# Side-chain requirements of an antibody Fv against a PqqA binding protein

The surface that the binder covered on the PqqA binding protein from Pseudomonadota was made of helices, their adjoining loops and a few strand residues, and it mixed hydrophobic with acidic side chains. All structures and binding effects described here were computed rather than measured.

Target sequence: MNDPETTPPEIRRDAVPRIARGHRLQFEPAQDCHVLLYPEGMVTLNPSAAEILGRCDGARTVAELCAALSADFGGAAVDDDVHHFLQLARSHGWVTLD

Starting Fv: VH: QVQLQESGPGLVKPSETLSLTCTVSGFSVTDAHLHWVRQAPGKGLEWLGVIMVGGKTNYNTPFTSRLTISVDTSKNQFSLKLSSVTAADTAVYYCARSSLSAIDHWGQGTLVTVSS VL: EIVLTQSPDFQSVTPKEKVTITCRASQSVYSGLHWYQQKPDQSPKLLIKHASTLMSGIPSRFSGSGSGTDFTLTINSLEAEDAATYYCQQYYSVIMTFGQGTKLEIK

Predicted starting complex, target first:
Amino acid sequence: MNDPETTPPEIRRDAVPRIARGHRLQFEPAQDCHVLLYPEGMVTLNPSAAEILGRCDGARTVAELCAALSADFGGAAVDDDVHHFLQLARSHGWVTLD
Amino acid sequence: QVQLQESGPGLVKPSETLSLTCTVSGFSVTDAHLHWVRQAPGKGLEWLGVIMVGGKTNYNTPFTSRLTISVDTSKNQFSLKLSSVTAADTAVYYCARSSLSAIDHWGQGTLVTVSS
Amino acid sequence: EIVLTQSPDFQSVTPKEKVTITCRASQSVYSGLHWYQQKPDQSPKLLIKHASTLMSGIPSRFSGSGSGTDFTLTINSLEAEDAATYYCQQYYSVIMTFGQGTKLEIK
């Protein structure tokens, strides 16, 4: 059965991302990387995913998250990276966006 | 202007350690993820590893026992050490910068030949 | 590890023609697929990030499309300076990977 790929909804800049209930961002010393833990398993995160998820605190907007990351990366434009990652994270149920 | 430049010996003997330095300008080595990528003559791009903002490293699986990537903040440089080299390690070596997922700046590359 | 498979490996093309290069990922990377151009004896250059976002300074004849596992780089009217090797790249997993490359030559 085919489940066609759909275009994810746009991420609003005033949305407030939060790691979803039952999910926990954790550093795994044995693998020397961050993982996202949840009841059915875990997912290993690349560095960019860990940077973004670590700032999904339910207290800052997407715009504020981008500003914080850009500042940490010497003023680099990061909005496209954050947007695309949050679409992925929402589609997997890793984050909620209010 | 963001720039990266590789330096180091162009010839390394088998079994020795390949050591390269990347000097960066236009940004601090503490502000970006810093990668090494190589390309054997006539071949494709092969990612070696990254040193991330905050100092954590992640290495491609074949290199985990031989590769060290480190940062020297006082010189605004980062480096590669690859131990126990063989002819298969002959390649152009690139240092590179990424923000989140895409490499947005590359050094010029330096050819390292492993030969007796 | 996410394997990226490009097609074709090599293509000889005539100026002004439309060129299409494909990249297939072994598992979904959603839109996290990027394209690079490497001209002979030069470093790679980022052309397109996130499947379809054209980088500043890249000619509009370049475009990208796709999501999930199937991605396409298109050059709508090839110019002589487009002779290069093109690579797709992902960094969705902890291991960054590149496609094997597609070399374009001008007839």

Binder residues carry the prefix HC (heavy chain) or LC (light chain) and are numbered sequentially along each chain; unprefixed residues belong to the target. Each trial was compared with the reference, the best design up to that point, which changed only where stated.

Trial 1. HC L100→E/LC Y91→T altered both CDR3 loops. The leucine lay against L69, F73, V78 and D81, its backbone hydrogen-bonded to S48, while the tyrosine met N46 and P47. Introducing these swaps greatly decreased predicted affinity, and no reliable binding mode emerged. A carboxylate probably suited neither the hydrophobic patch nor D81, although either swap could have contributed.

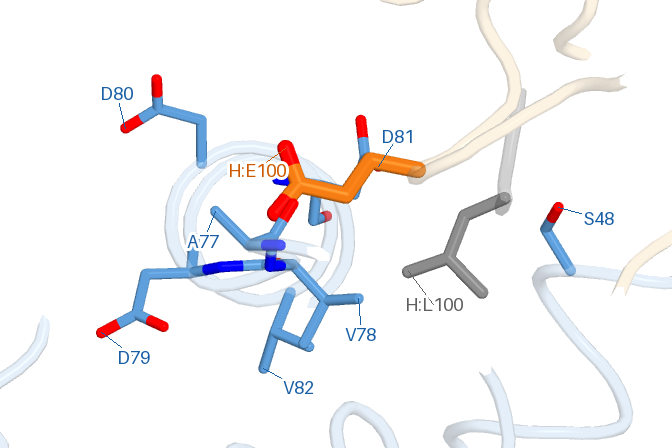
HC L100→E overlaid on the earlier pose, with the old side chain gray, the new one orange and target residues, including S48, V78 and D81, blue. Throughout, dashed lines are the polar contacts of just the one model drawn; a bond that most other predictions lack is treated as absent in the text.

Trial 2. LC H50→S/LC Y92→S replaced a CDR-L2 histidine that bonded to D81 and touched H84, and a CDR-L3 tyrosine that grazed N46, L88 and W94. With both made, modelled affinity fell sharply. The binder could not be placed with confidence; serine may have been too short at either site.

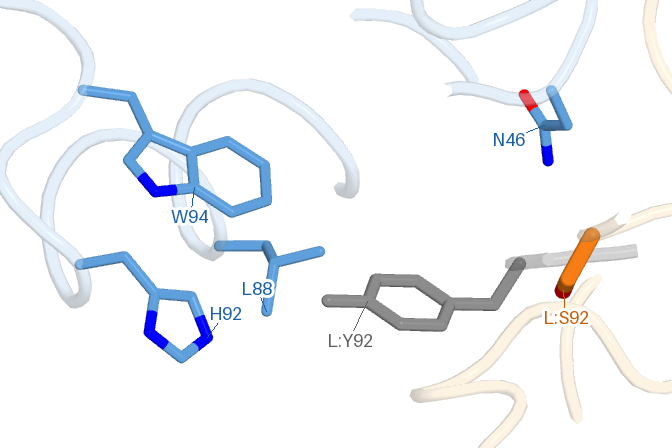
LC Y92→S beside N46, L88, H92 and W94.

Trial 3. LC Y92→L changed that peripheral tyrosine alone. The swap impaired predicted binding and left the pose uncertain. The tyrosine's faint contacts did not explain the loss.

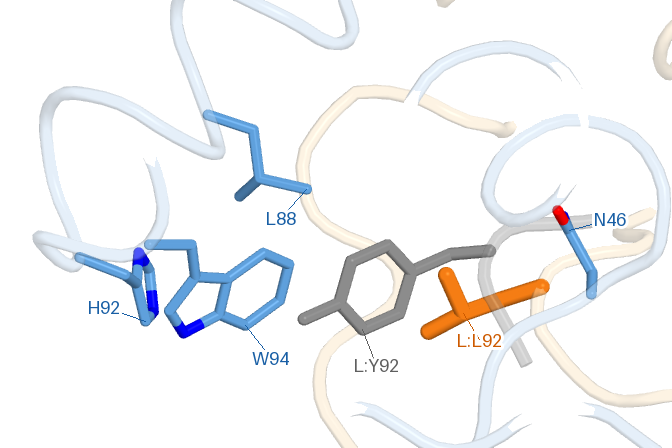
LC Y92→L beside N46, L88, H92 and W94.

Trial 4. HC L100→D/LC S31→I/LC K49→Y replaced the leucine on the hydrophobic patch, a CDR-L1 serine brushing H84 and a framework lysine salt-bridged to D80. This variant was predicted to bind far worse and had no dependable pose. Adding an acid while removing a base plausibly disfavored the approach to D80 and D81.

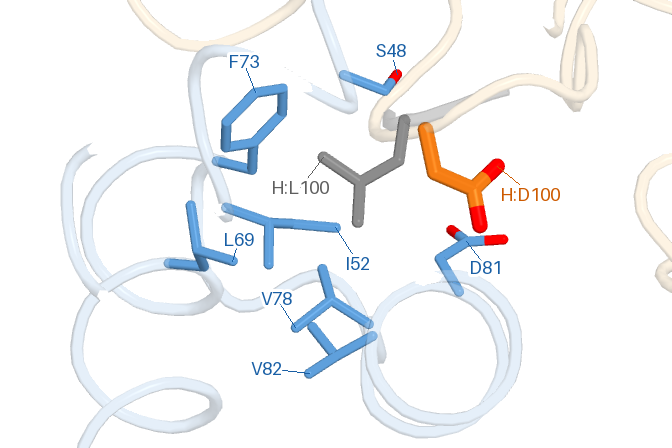
HC L100→D overlaid on the earlier pose, near L69, F73 and D81.

Trial 5. HC K56→Y exchanged a CDR-H2 lysine resting on F27. Introducing it greatly increased computed affinity, and the variant became the reference. The tyrosine touched both F27 and H34, suggesting that its ring covered these strand residues better. Elsewhere, HC N58 bonded to the D32 backbone and HC S101 to D81, while LC K49 lost its salt bridge.

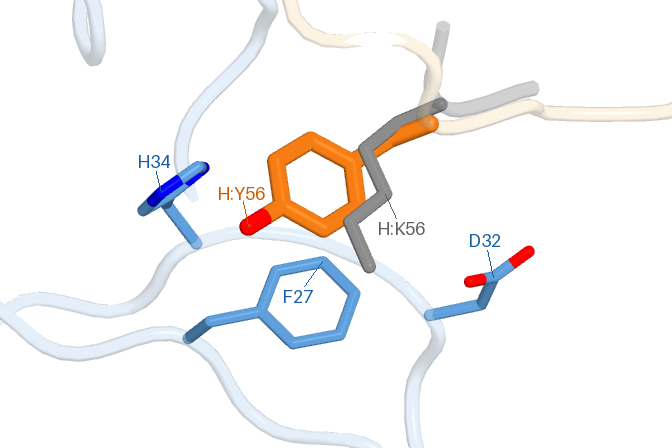
HC K56→Y with F27, D32 and H34.

Trial 6. HC T57→H/HC S99→W/LC Y92→H involved residues that respectively skimmed D32, touched F73 and made a backbone hydrogen bond to N46. Predicted affinity dropped steeply with these swaps. Both histidines kept the old contacts, but the tryptophan spread over L69, F73, A76 and V78, and HC L100 lost F73 and V78. The indole may have competed with the leucine for this patch.

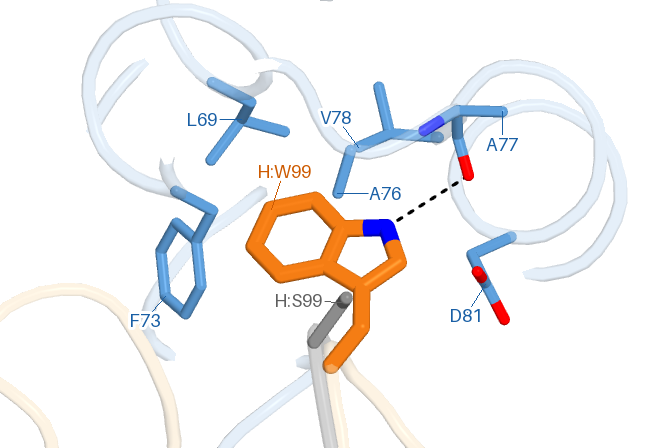
HC S99→W with L69, F73, A76 and V78.

Trial 7. HC D31→K/HC V53→I changed a CDR-H1 aspartate lying on F73 and G74 and a CDR-H2 valine on F73. The pair improved modelled binding and was carried into the reference. Those contacts persisted, and the lysine added a hydrogen bond to the A71 backbone. That bond, a charge better matched to an acidic surface, or the larger isoleucine could have been responsible.

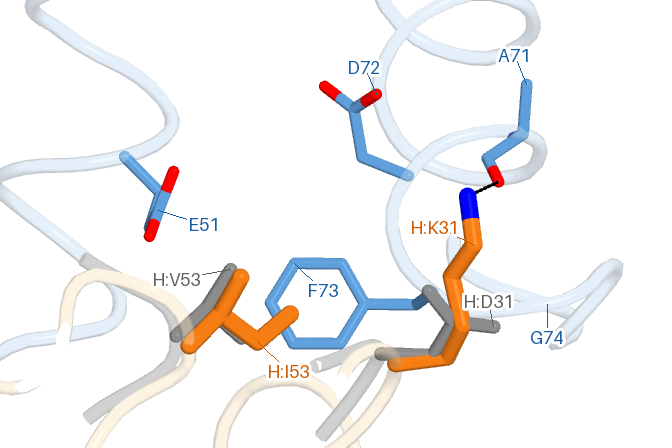
HC D31→K/HC V53→I near A71, D72, F73 and G74.

Trial 8. HC K31→P/HC Y56→K replaced the lysine bonded to A71 and the tyrosine on F27. The variant was expected to bind much more weakly. Proline, which cannot donate a hydrogen bond, touched only D72. The restored lysine still met F27, but reversing trial 5 probably accounted for part of the loss.

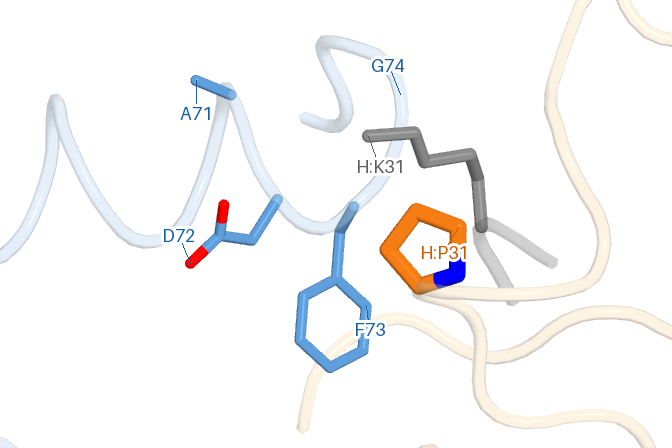
HC K31→P near A71, D72, F73 and G74.

Trial 9. HC N58→Q/HC S99→E lengthened the asparagine bonded to the D32 backbone and the serine on F73. Introducing the pair decreased predicted affinity. Glutamine kept the bond, whereas glutamate touched A76 instead of F73, and HC L100 lost its bond to S48. An acid beside the leucine may have unsettled CDR-H3.

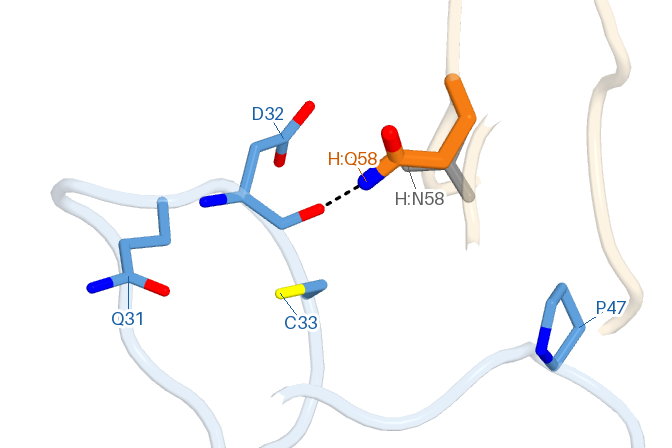
HC N58→Q with Q31, D32 and C33.

Trial 10. HC Y56→L/HC L100→K/LC Y91→F altered the ring on F27, the leucine on the hydrophobic patch and the tyrosine against N46, P47 and S48. With these swaps, computed affinity fell heavily, and no trustworthy pose remained. Burying the lysine's charge was a plausible cost, though inseparable from the other changes.

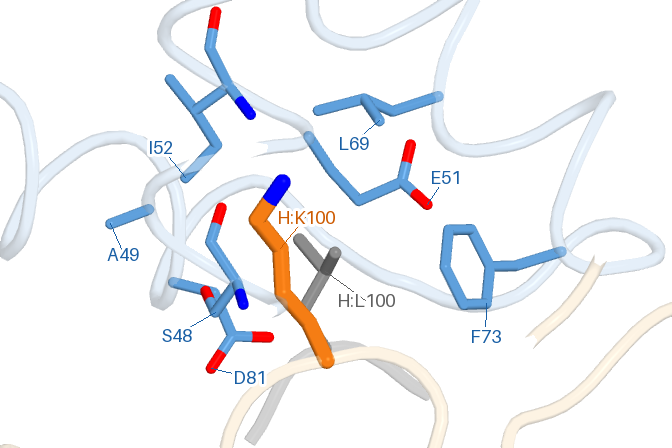
HC L100→K overlaid on the earlier pose, near I52, L69 and F73.

Trial 11. HC L100→Y changed only the leucine, which by then touched S48, E51, I52, L69, F73, V78 and D81. It severely impaired predicted binding. Tyrosine retained S48, I52 and D81 but lost the others, implying that hydrophobic bulk was insufficient without leucine's compact, branched shape.

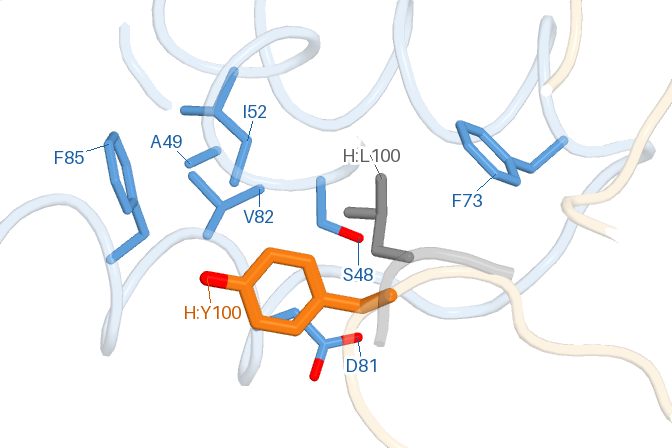
HC L100→Y with S48, I52, F73 and D81.

Trial 12. HC H33→Y/HC Y56→R/HC A102→S replaced a CDR-H1 histidine on F73, the tyrosine on F27 and a CDR-H3 alanine with no lasting target contact. The variant was predicted to bind better and became the reference. HC Y33 lay against P47 and F73 and hydrogen-bonded to E51. HC R56 kept F27 and engaged D32 through a salt bridge and a bond to its backbone, which HC N58 released. The serine remained uninvolved, and LC K49 regained its bridge to D80. Pairing with target acids probably helped, though the swaps were not separated here.

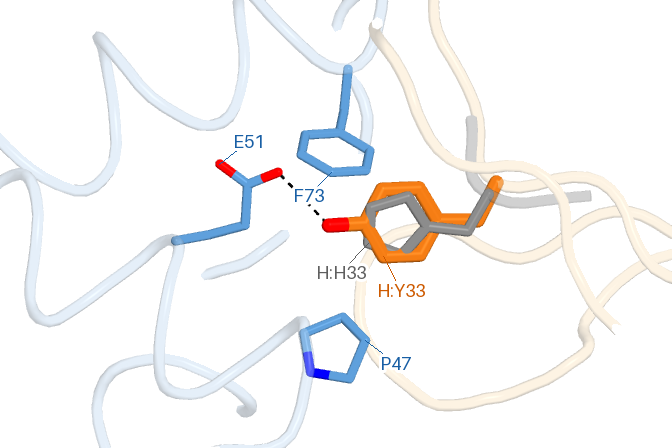
HC H33→Y with P47, E51 and F73.

Trial 13. HC K31→R exchanged the lysine that bonded to A71 and touched G74. Introducing it left modelled affinity essentially unchanged, so lysine stayed. Arginine kept both contacts and added F73; either long, basic donor apparently sufficed.

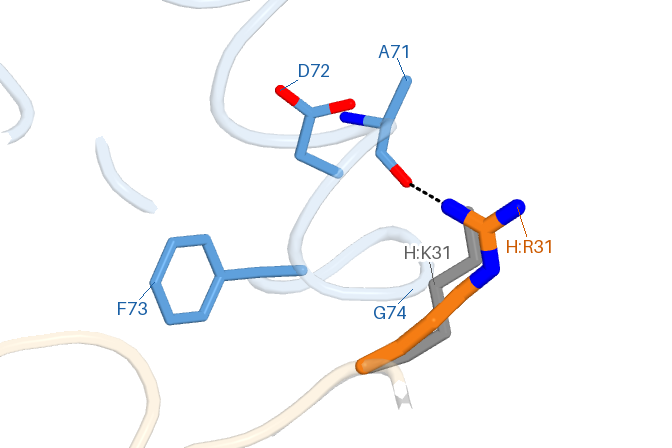
HC K31→R near A71, F73 and G74.

Trial 14. HC Y33→H reverted the tyrosine that spanned P47, E51 and F73. Predicted affinity declined with this single swap. Histidine still touched P47 and F73 but missed E51, suggesting that the tyrosine's reach and hydroxyl had contributed in trial 12.

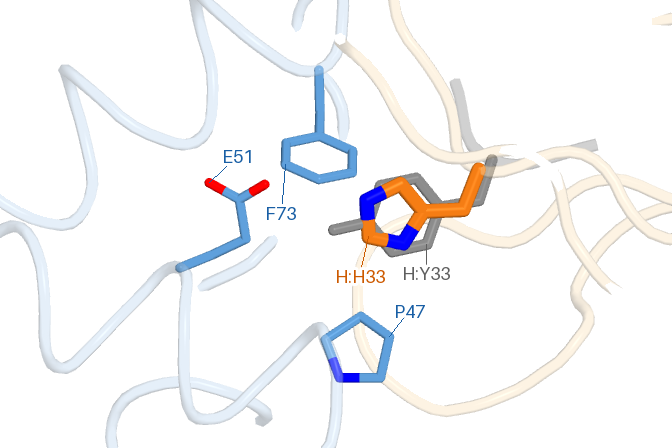
HC Y33→H with P47, E51 and F73.

Trial 15. LC Y92→T replaced the tyrosine whose backbone bonded to N46. It scarcely moved computed binding and was not retained. The bond survived, as a main-chain contact can. The ring thus seemed dispensable in this reference, although leucine had fared worse in the starting design.

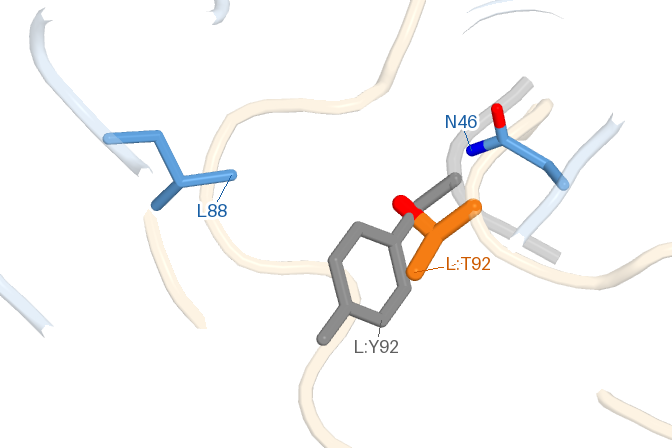
LC Y92→T beside N46 and L88.

Trial 16. HC S101→Y enlarged a CDR-H3 serine that now only brushed D81. The variant was predicted to bind about as well, and serine was kept. Tyrosine touched S48, I52 and D81 and formed hydrogen bonds with S48 and A49, while LC H50 lost D80. The cost of accommodating the ring may have offset the added contacts.

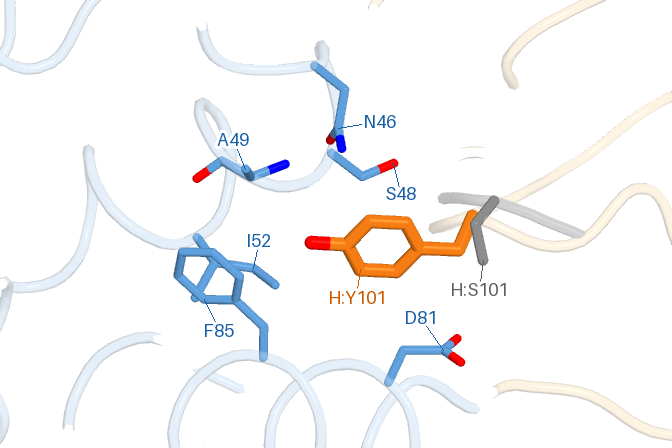
HC S101→Y with S48, A49, I52 and D81.

Trial 17. HC L100→H/LC Y30→I/LC V94→W replaced the leucine on the hydrophobic patch, a CDR-L1 tyrosine on L88 and H92, and a CDR-L3 valine loosely near C33 and T44. Introducing them greatly decreased predicted affinity. Histidine lost L69, F73 and V78, isoleucine lacked the tyrosine's hydrogen bond to H92, and tryptophan settled on C33 and T44. The resemblance to trial 11 implicated the histidine without isolating it.

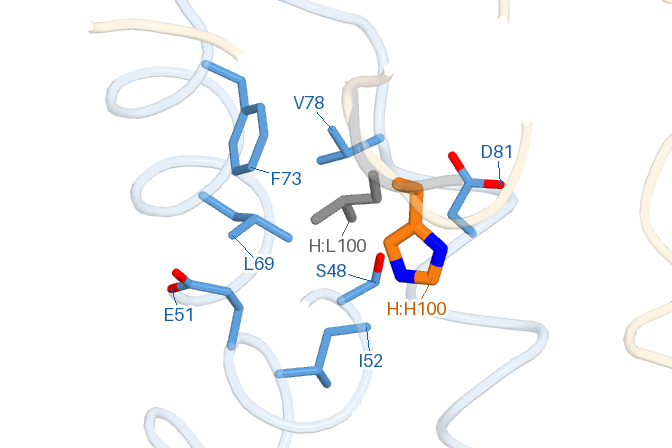
HC L100→H with S48, L69, F73 and V78.

The best design overall was that of trial 12, carrying HC D31→K/HC H33→Y/HC V53→I/HC K56→R/HC A102→S. It was predicted to bind far better than the start, with a confidently modelled interface.

Final Fv: VH: QVQLQESGPGLVKPSETLSLTCTVSGFSVTKAYLHWVRQAPGKGLEWLGVIMIGGRTNYNTPFTSRLTISVDTSKNQFSLKLSSVTAADTAVYYCARSSLSSIDHWGQGTLVTVSS VL: EIVLTQSPDFQSVTPKEKVTITCRASQSVYSGLHWYQQKPDQSPKLLIKHASTLMSGIPSRFSGSGSGTDFTLTINSLEAEDAATYYCQQYYSVIMTFGQGTKLEIK

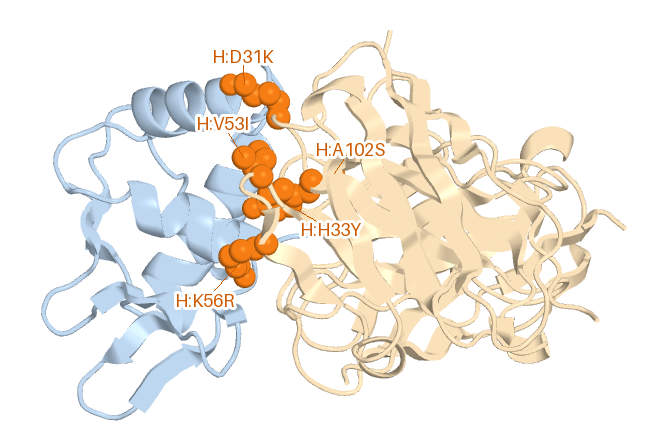
The final complex, with the target pale blue, the binder pale orange and side chains differing from the start as orange spheres.

The predictions favored leucine at HC 100, seated against L69, F73 and V78, with a small neighbor at HC 99. Around this core they favored tyrosine at HC 33 to reach E51, lysine or arginine at HC 31 for the A71 backbone, and tyrosine or arginine at HC 56 over F27, the latter also pairing with D32. On the light chain, LC Y30, LC K49, LC H50 and LC Y91 held H92, D80, D81 and N46 respectively, although the case for keeping them rested on combined swaps. The predictions argued against charged or aromatic residues at HC 100, leucine at LC 92 and, less directly, bulk or acid at HC 99 and proline at HC 31.